User: What is the starting design, and how does it sit on its target?

Reply: It is a nanobody against a bifunctional inhibitor/plant lipid transfer protein/seed storage helical domain-containing protein from Amborella trichopoda, possibly just one domain of it.

Target: MAKNVVLFFTLIVLGSSIAQQTPQCQEMQREEMVRDLTPCLSYLTADVNSPDTLCCSGVQNVNAGANSRDMRQSICVCLKEVANGILNLKDDRAAALPGLCGVKLNIPISKSTDCTK

Starting nanobody: QVQLVESGGSLVQPGGSLRLSCAASGRPISQLTVGWFRQAPGKEREFVAAISSDGGSTNYADSAKGRFTLSRDNTKNTVYLQMNSLKPDDTAVYYCAANGLERPRRSPPDYQYWGQGTQVTVSS

Structure prediction before any mutation:
């Protein structure tokens, strides 16, 4: 690309960058989160009454990535996408899960979360 | 509690066909994604095929494409694996697995419920 074309695109991008960016869930991040939370599915769908050690380790792994506002927003989007991919998810169990695992995850596990806050 | 029972494994000649069944109990298969895995002696358990809870999405290993077909019968709470053009390399214990995710998964750790396995032997 010629230098003049790059300068033109730069001005357009700068004008667009004033707008807030929408948080996104990257495919690799989503796949890792699915793997981390798979041991929780039995609890989340009411097949068992409490999360087991593998489930809680997975919740801890999700929380370990939540160390900035940008990461918390992307994790929120990912949690929303993963939750929407769980058949027969029990919302009350999803809300209770971090607490049952002793994890302070300030991001809800929910199909309907507003991830812009 | 979800339980899975495989059946239909047997001895068959090369080029033959078998239909494996995975019967589920404890939850309707309309709420489960079901996968088939196999393990030959001395090898790791490997993905064969998976079908989504609504049957609308299927995923096949390259070794299974064109030869194996998944189907489900919700009234019998059963998933079937139709295996055609069988080869000696298809000899293995076949395992049915299930999870509560909508989309088919290829990795064994993605599945929470496992059957005991059914032996398929392809030999003359």
């Amino acid at each position: 690309m010629a230098k003049n074309v790059v300068l033109f695109f730069t001005l357009i991008v700068l004008g667009s960058s004033i707008a807030q960016q929408t948080p996104q869930c990257q495919e690799m991040q989503r796949e890792e989160m699915v793997r981390d939370l798979t041991p929780c599915l039995s609890y989340l769908t009411a097949d068992v009454n409490s999360p087991d050690t593998l489930c809680c380790s997975g919740v801890q792994n999700v929380n370990a990535g939540a160390n900035s506002r940008d990461m918390r927003q992307s994790i929120c989007v990912c949690l929303k996408e993963v939750a929407n991919g769980i058949l027969n998810l029990k919302d009350d169990r999803a809300a209770a899960l971090p607490g049952l695992c002793g994890v302070k995850l300030n991001i809800p596990i929910s199909k309907s979360t507003d991830c812009t806050k | 509690q979800v339980q899975l029972v495989e059946s239909g494994g047997s001895l068959v000649q090369p080029g033959g066909s078998l239909r494996l069944s995975c019967a589920a109990s404890g939850r309707p298969i309309s709420q489960l994604t079901v996968g088939w895995f196999r393990q030959a002696p001395g090898k790791e358990r490997e993905f064969v095929a998976a079908i989504s809870s609504d049957g609308g999405s299927t995923n096949y290993a390259d070794s299974a494409k064109g030869r194996f077909t998944l189907s489900r019968d919700n009234t019998k709470n059963t998933v079937y694996l139709q295996m055609n053009s069988l080869k000696p390399d298809d000899t293995a214990v076949y395992y049915c697995a299930a999870n509560g995710l909508e989309r088919p998964r290829r990795s064994p750790p993605d599945y929470q419920y496992w059957g005991q396995g059914t032996q398929v032997t392809v030999s003359s």

Numbering is sequential along each chain. All structures and outcomes here are computed predictions, with no assay behind them.

CDR3 makes most of the contacts. Along the target's helical surface, its Arg105 and Asp110 form salt bridges with Glu31 and Arg35 respectively, while its Leu101 and Gln112 rest against Leu41. The backbones of binder Gly100 and Glu102 hydrogen-bond to those of target Leu87 and Gly85. Binder Arg27 and Tyr113 hydrogen-bond to target Thr45 and Asp47.

Each round mutates the parent, the best design so far, and is compared with it.

User: What does N99R do?

Reply: Predicted affinity falls. Binder Asn99 only grazes target Leu41, and the variant has no reliable placement. A long, charged side chain may fit poorly beside that hydrophobic residue.

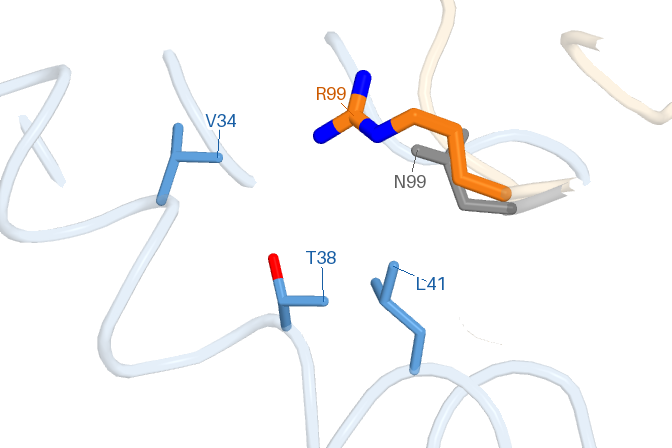
N99R overlaid on the parent's pose near target Val34, Thr38 and Leu41, with the old side chain gray, the new one orange and target residues blue. Dashes in these pictures mark polar contacts in a single prediction; the discussion ignores those that don't recur across predictions.

User: And T33S with D110P?

Reply: The pair scores below the parent, with an uncertain pose. Binder Thr33 hardly reaches target Leu87, while Asp110 pairs with target Arg35. Proline removes that charge and constrains the backbone, but the mutations' effects cannot be separated.

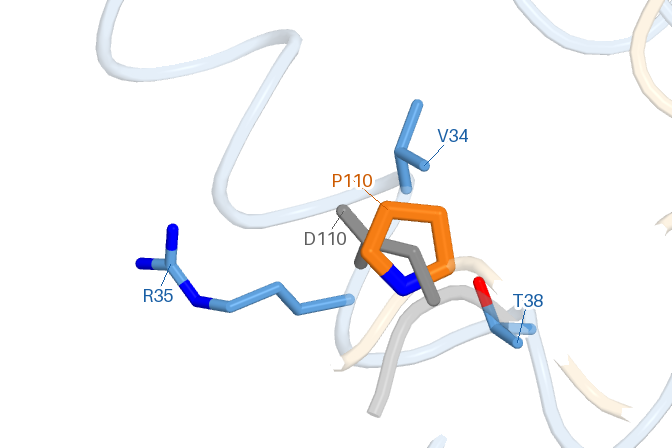
D110P beside target Val34, Arg35 and Thr38.

User: What about D110L?

Reply: The predicted effect is positive, and this becomes the parent. Leucine gives up the salt bridge and instead packs against target Arg35 and Thr38. Elsewhere, binder Leu101 gains contact with target Val34, Ser53 meets target Leu87, and Gln31 hydrogen-bonds to target Asn88. Arginine has a nonpolar stem, and covering it may be worth more than an exposed charge pair.

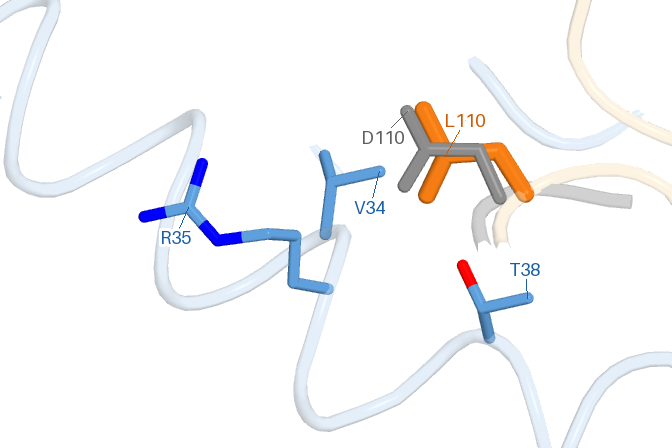
D110L beside target Val34, Arg35 and Thr38.

User: How do R27Y, P109H and Q112F fare together?

Reply: Predicted affinity is far lower, and no dependable pose emerges. In the parent, binder Arg27 bonds to target Thr45 and Asp47, Gln112 touches target Leu41 and hydrogen-bonds to Ser42, and Pro109 skims target Thr38. Tyrosine cannot keep the salt bridge to Asp47, nor phenylalanine the bond to Ser42, so either loss could contribute.

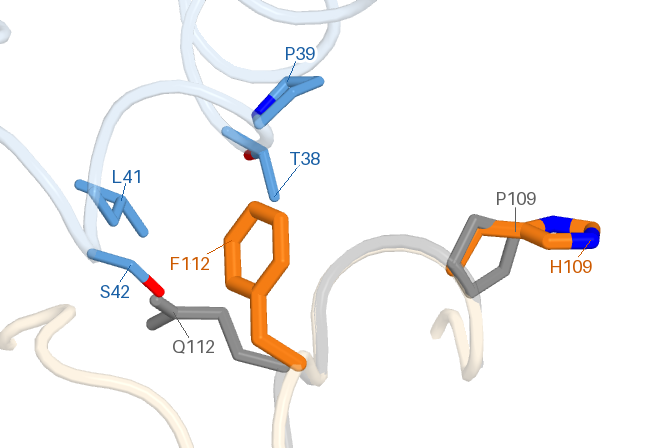
Q112F and P109H overlaid on the parent's pose near target Thr38, Pro39, Leu41 and Ser42.

User: What happens with R103N and Y113V?

Reply: They are expected to hurt greatly, and the placement becomes doubtful. Binder Arg103 sits near the like charge of target Arg30. Binder Tyr113 hydrogen-bonds to target Ser42 and Asp47 and lies against the latter. Valine has neither its reach nor its hydroxyl, though it is not the only change.

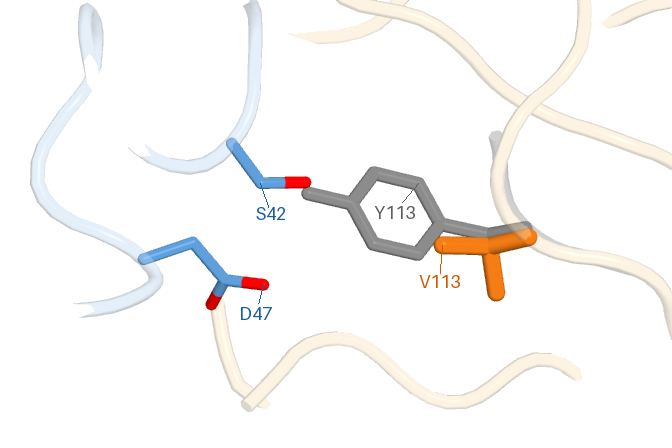
Y113V overlaid on the parent's pose near target Ser42 and Asp47.

User: And L101A with L110H?

Reply: This scores far below the parent and yields no trustworthy pose. Binder Leu101 covers target Val34 and Leu41, and Leu110 covers target Arg35 and Thr38. Shortening one and making the other polar plausibly weakens a shared hydrophobic patch.

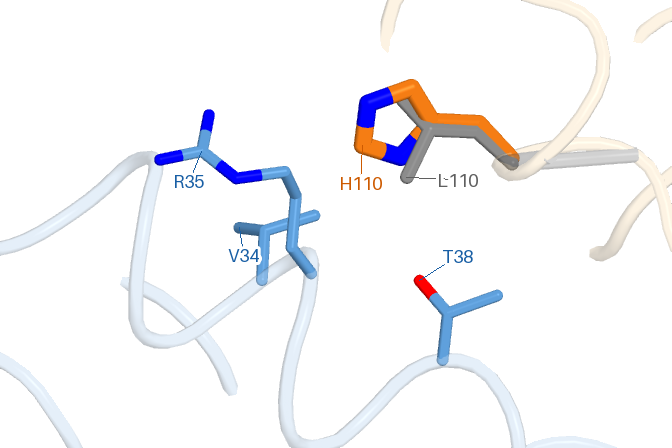
L110H overlaid on the parent's pose near target Val34, Arg35 and Thr38.

User: What does S53W do in CDR2?

Reply: Its predicted effect is negative. Tryptophan lies against target Leu87 just as serine does, so the extra bulk finds no new partner. The contacts do not explain the drop.

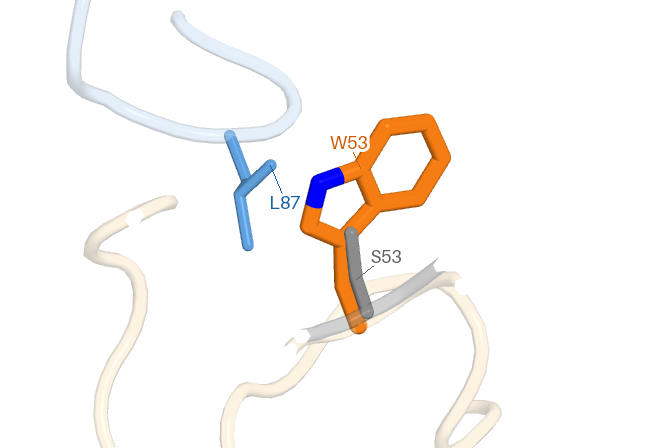
S53W beside target Leu87.

User: And S53L?

Reply: Predicted affinity falls sharply. Serine's contact with target Leu87 gives way to an unresolved pose. Both larger, hydrophobic replacements lose to serine, but size alone cannot explain why leucine fares worse than tryptophan.

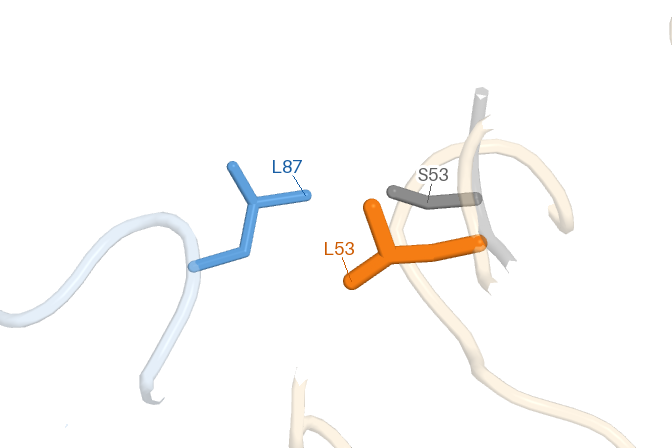
S53L beside target Leu87.

User: What about T33Y, R103H and L110T?

Reply: The combination is expected to hurt badly, with no settled pose. It enlarges binder Thr33 at the fringe of target Leu87, replaces Arg103 near target Arg30, and shortens Leu110 over target Arg35 and Thr38. Lost leucine packing is one possible cause.

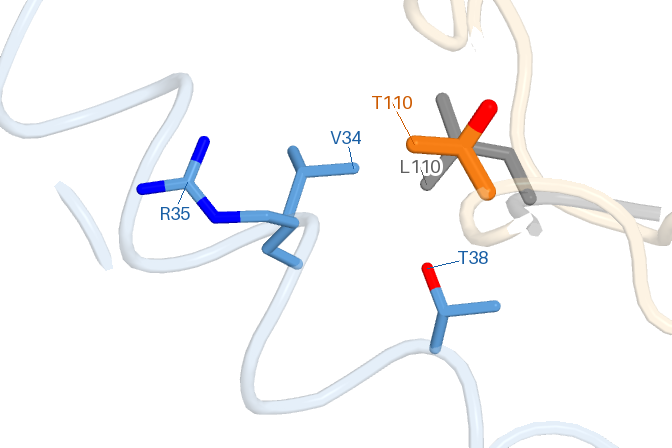
L110T beside target Val34, Arg35 and Thr38.

User: What does R105K do?

Reply: It scores below the parent. Lysine keeps the salt bridge to target Glu31, so charge may not be the whole requirement. Arginine's broad, flat tip may engage the carboxylate better.

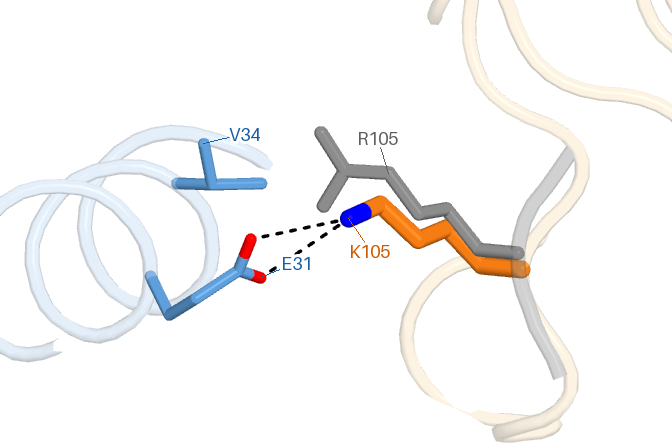
R105K beside target Glu31 and Val34.

User: And L101P, R105N and L110I together?

Reply: Predicted affinity is much lower, and the pose is unreliable. Asparagine cannot keep the salt bridge to target Glu31, while proline and isoleucine reshape the binder's packing against target Val34, Leu41, Arg35 and Thr38. No single mutation can be blamed.

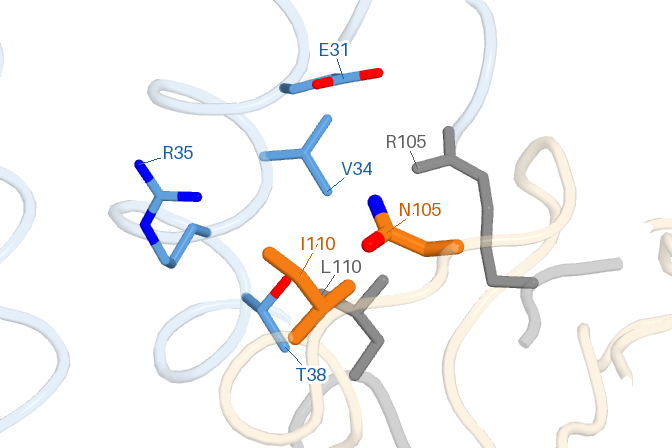
L110I and R105N beside target Glu31, Val34, Arg35 and Thr38.

User: How does R105M fare?

Reply: The predicted effect is strongly negative, with no convincing placement. Methionine is long but uncharged, so it cannot form the salt bridge with target Glu31. Taken with lysine's smaller loss, this suggests that positive charge matters here and arginine presents it best.

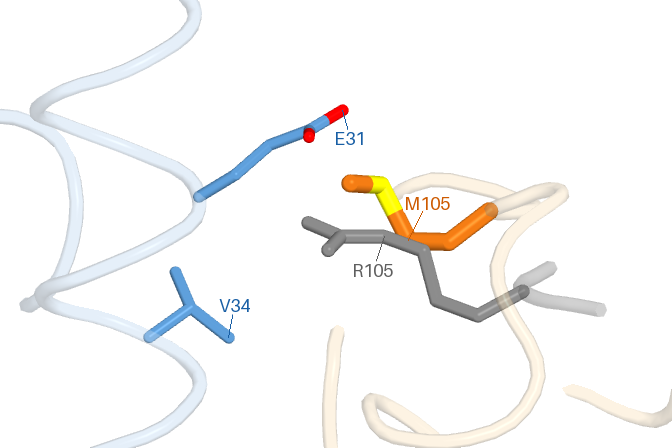
R105M beside target Glu31 and Val34.

User: What about E102D, R105F and Y113D?

Reply: Predicted affinity drops steeply, and the pose is in doubt. Binder Glu102, which lies against target Gly85 and Leu87, is shortened. Phenylalanine removes the charge facing target Glu31, and aspartate replaces tyrosine's hydrogen bonds with a likely repulsion from target Asp47. Any of these could contribute.

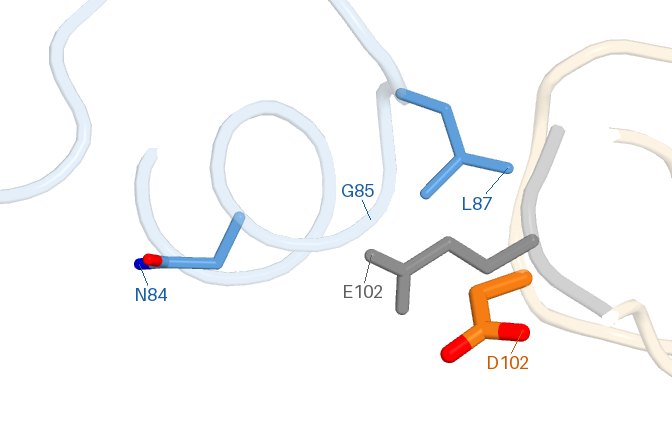
E102D beside target Asn84, Gly85 and Leu87.

User: What does R103N do alone?

Reply: It is expected to hurt. The like-charge encounter with target Arg30 disappears, but asparagine finds no lasting contact, and binder Leu110 loses touch with target Thr38. Arginine may help position the loop. The larger loss when Y113V is added also suggests that binder Tyr113 matters.

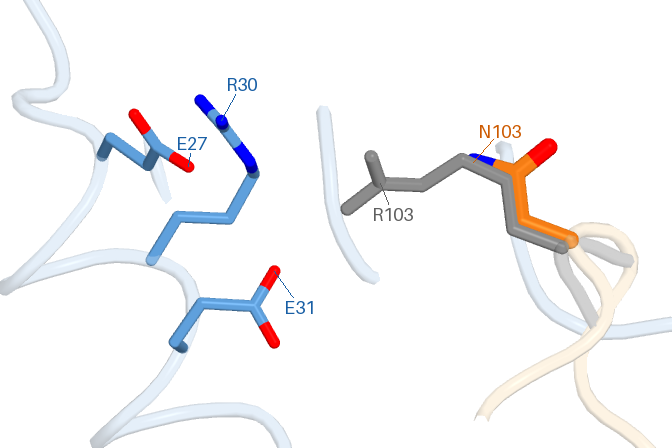
R103N beside target Glu27, Arg30 and Glu31.

User: And T33D, N99G and Y113A?

Reply: They score well below the parent, without a credible pose. Binder Thr33 only brushes target Leu87, and Asn99 has no consistent partner in this parent. Removing tyrosine's bonds to target Ser42 and Asp47 is the clearest loss, though the other mutations could disturb the loops.

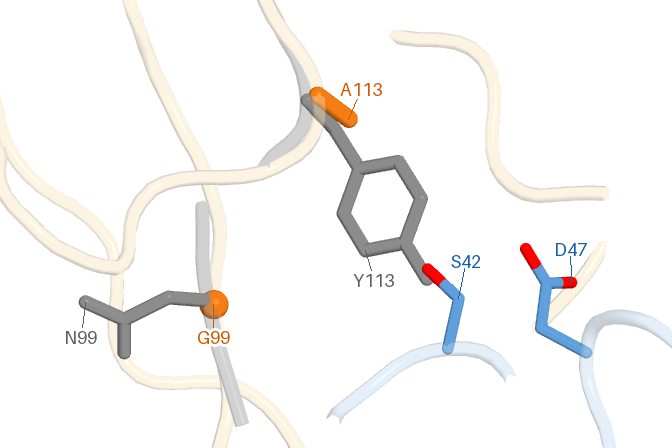
Y113A and N99G overlaid on the parent's pose near target Ser42 and Asp47.

User: What happens with G100Q and P109E?

Reply: Predicted affinity rises greatly, making this the parent. Binder Gln100 keeps the backbone bond to target Leu87 and adds a side chain that packs against and hydrogen-bonds to target Thr45, while binder Arg27 loses a bond to that threonine. Glu109 only skims target Arg35 and Thr38. The contacts point toward glutamine, but neither mutation is tested alone.

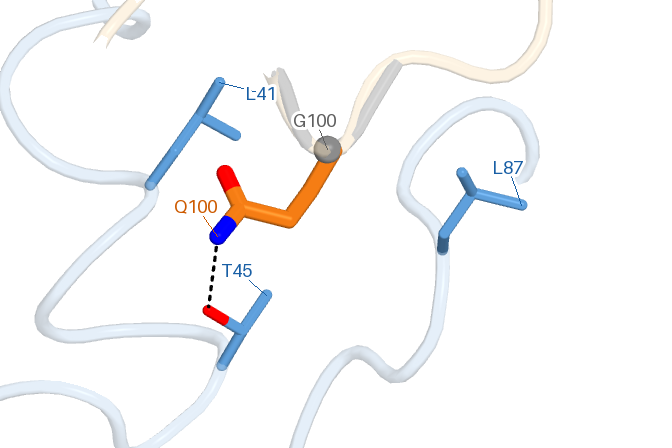
G100Q beside target Leu41, Thr45 and Leu87.

User: And Q100L, R103S and Q112A?

Reply: Predicted affinity is far lower. Binder Leu100 keeps the backbone bond and packs against target Leu41 and Thr45, but loses the hydrogen bond to Thr45, which binder Arg27 regains. In this parent, Arg103 forms salt bridges with target Glu27 and Glu31, and serine loses them. Ala112 no longer reaches target Leu41. Binder Leu101 also parts from target Val34, and Tyr113 from target Ser42, so the cause may be spread widely.

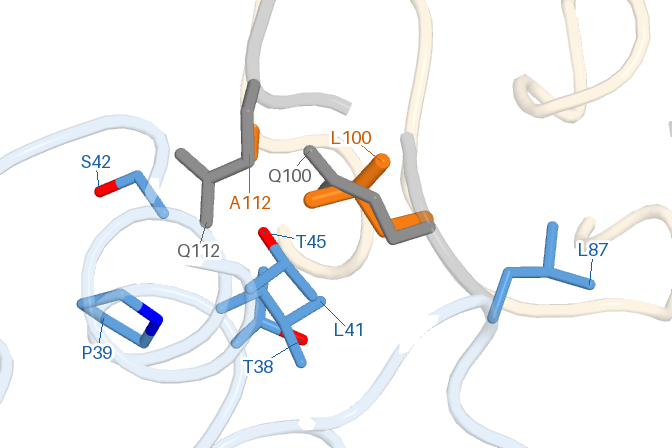
Q100L and Q112A beside target Thr38, Leu41, Ser42, Thr45 and Leu87.

User: What about L32Y, N99T and E102V?

Reply: They are expected to help, and all are carried forward. Binder Leu32 merely grazes target Leu87, whereas Tyr32 hydrogen-bonds to target Asp47. Thr99 lightly touches target Leu41 and Leu87. Val102 keeps the backbone bond to target Gly85 and extends its packing from Gly85 and Leu87 to Ile86, plausibly suiting that nonpolar stretch better than glutamate.

Binder Arg27 trades a bond to the backbone of target Thr45 for a salt bridge with Asp47, Glu109 settles against target Arg35, and Gln31 lets go of target Asn88. The gain belongs to the set as a whole.

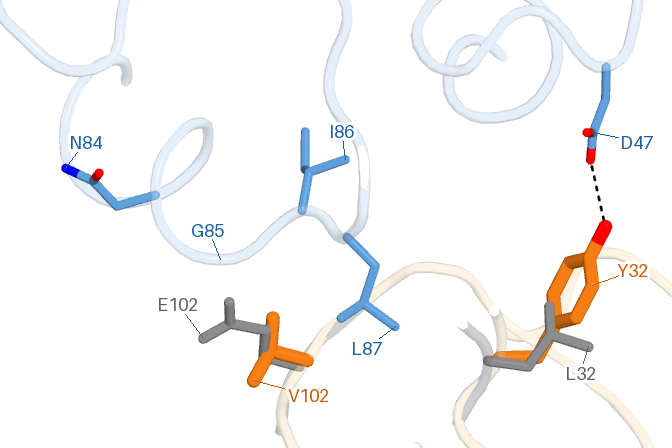
E102V and L32Y beside target Asp47, Gly85, Ile86 and Leu87.

User: Which design is best overall?

Reply: The one carrying L32Y, N99T, G100Q, E102V, P109E and D110L. Its predicted affinity is far higher than the starting design's, and its interface is modelled with confidence.

Final nanobody: QVQLVESGGSLVQPGGSLRLSCAASGRPISQYTVGWFRQAPGKEREFVAAISSDGGSTNYADSAKGRFTLSRDNTKNTVYLQMNSLKPDDTAVYYCAATQLVRPRRSPELYQYWGQGTQVTVSS

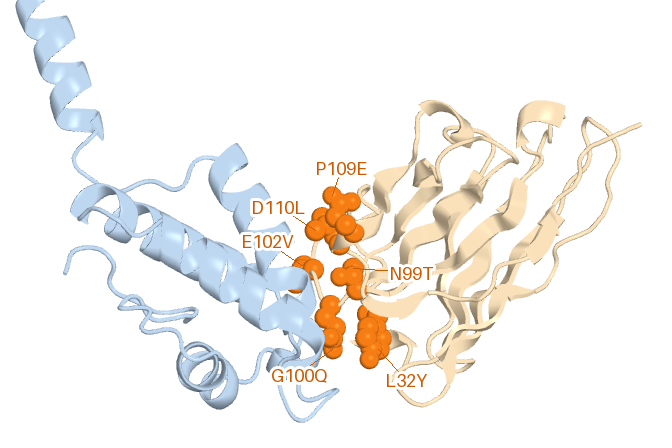
The final complex, with the target pale blue, the binder pale orange and the side chains that differ from the start as orange spheres.

User: What does this target want from a binder?

Reply: The predictions favor a hydrophobic center with polar contacts around it. Binder leucines at 101 and 110 cover target Val34, Leu41 and Arg35, and valine at 102 lies along target Gly85 to Leu87, where the CDR3 backbone also hydrogen-bonds. Target Glu31 favors arginines at binder 103 and 105. Target Ser42, Thr45 and Asp47 suit hydrogen-bond donors, supplied by binder Arg27, Tyr32, Gln100, Gln112 and Tyr113.

Single mutations support Leu110, Arg103, Arg105 and Ser53, while the other preferences rest on combined changes and modelled contacts. The predictions argue against arginine at binder 99, large hydrophobic residues at 53 and losing either Arg103 or Arg105, and less directly against shrinking Leu101 or Tyr113.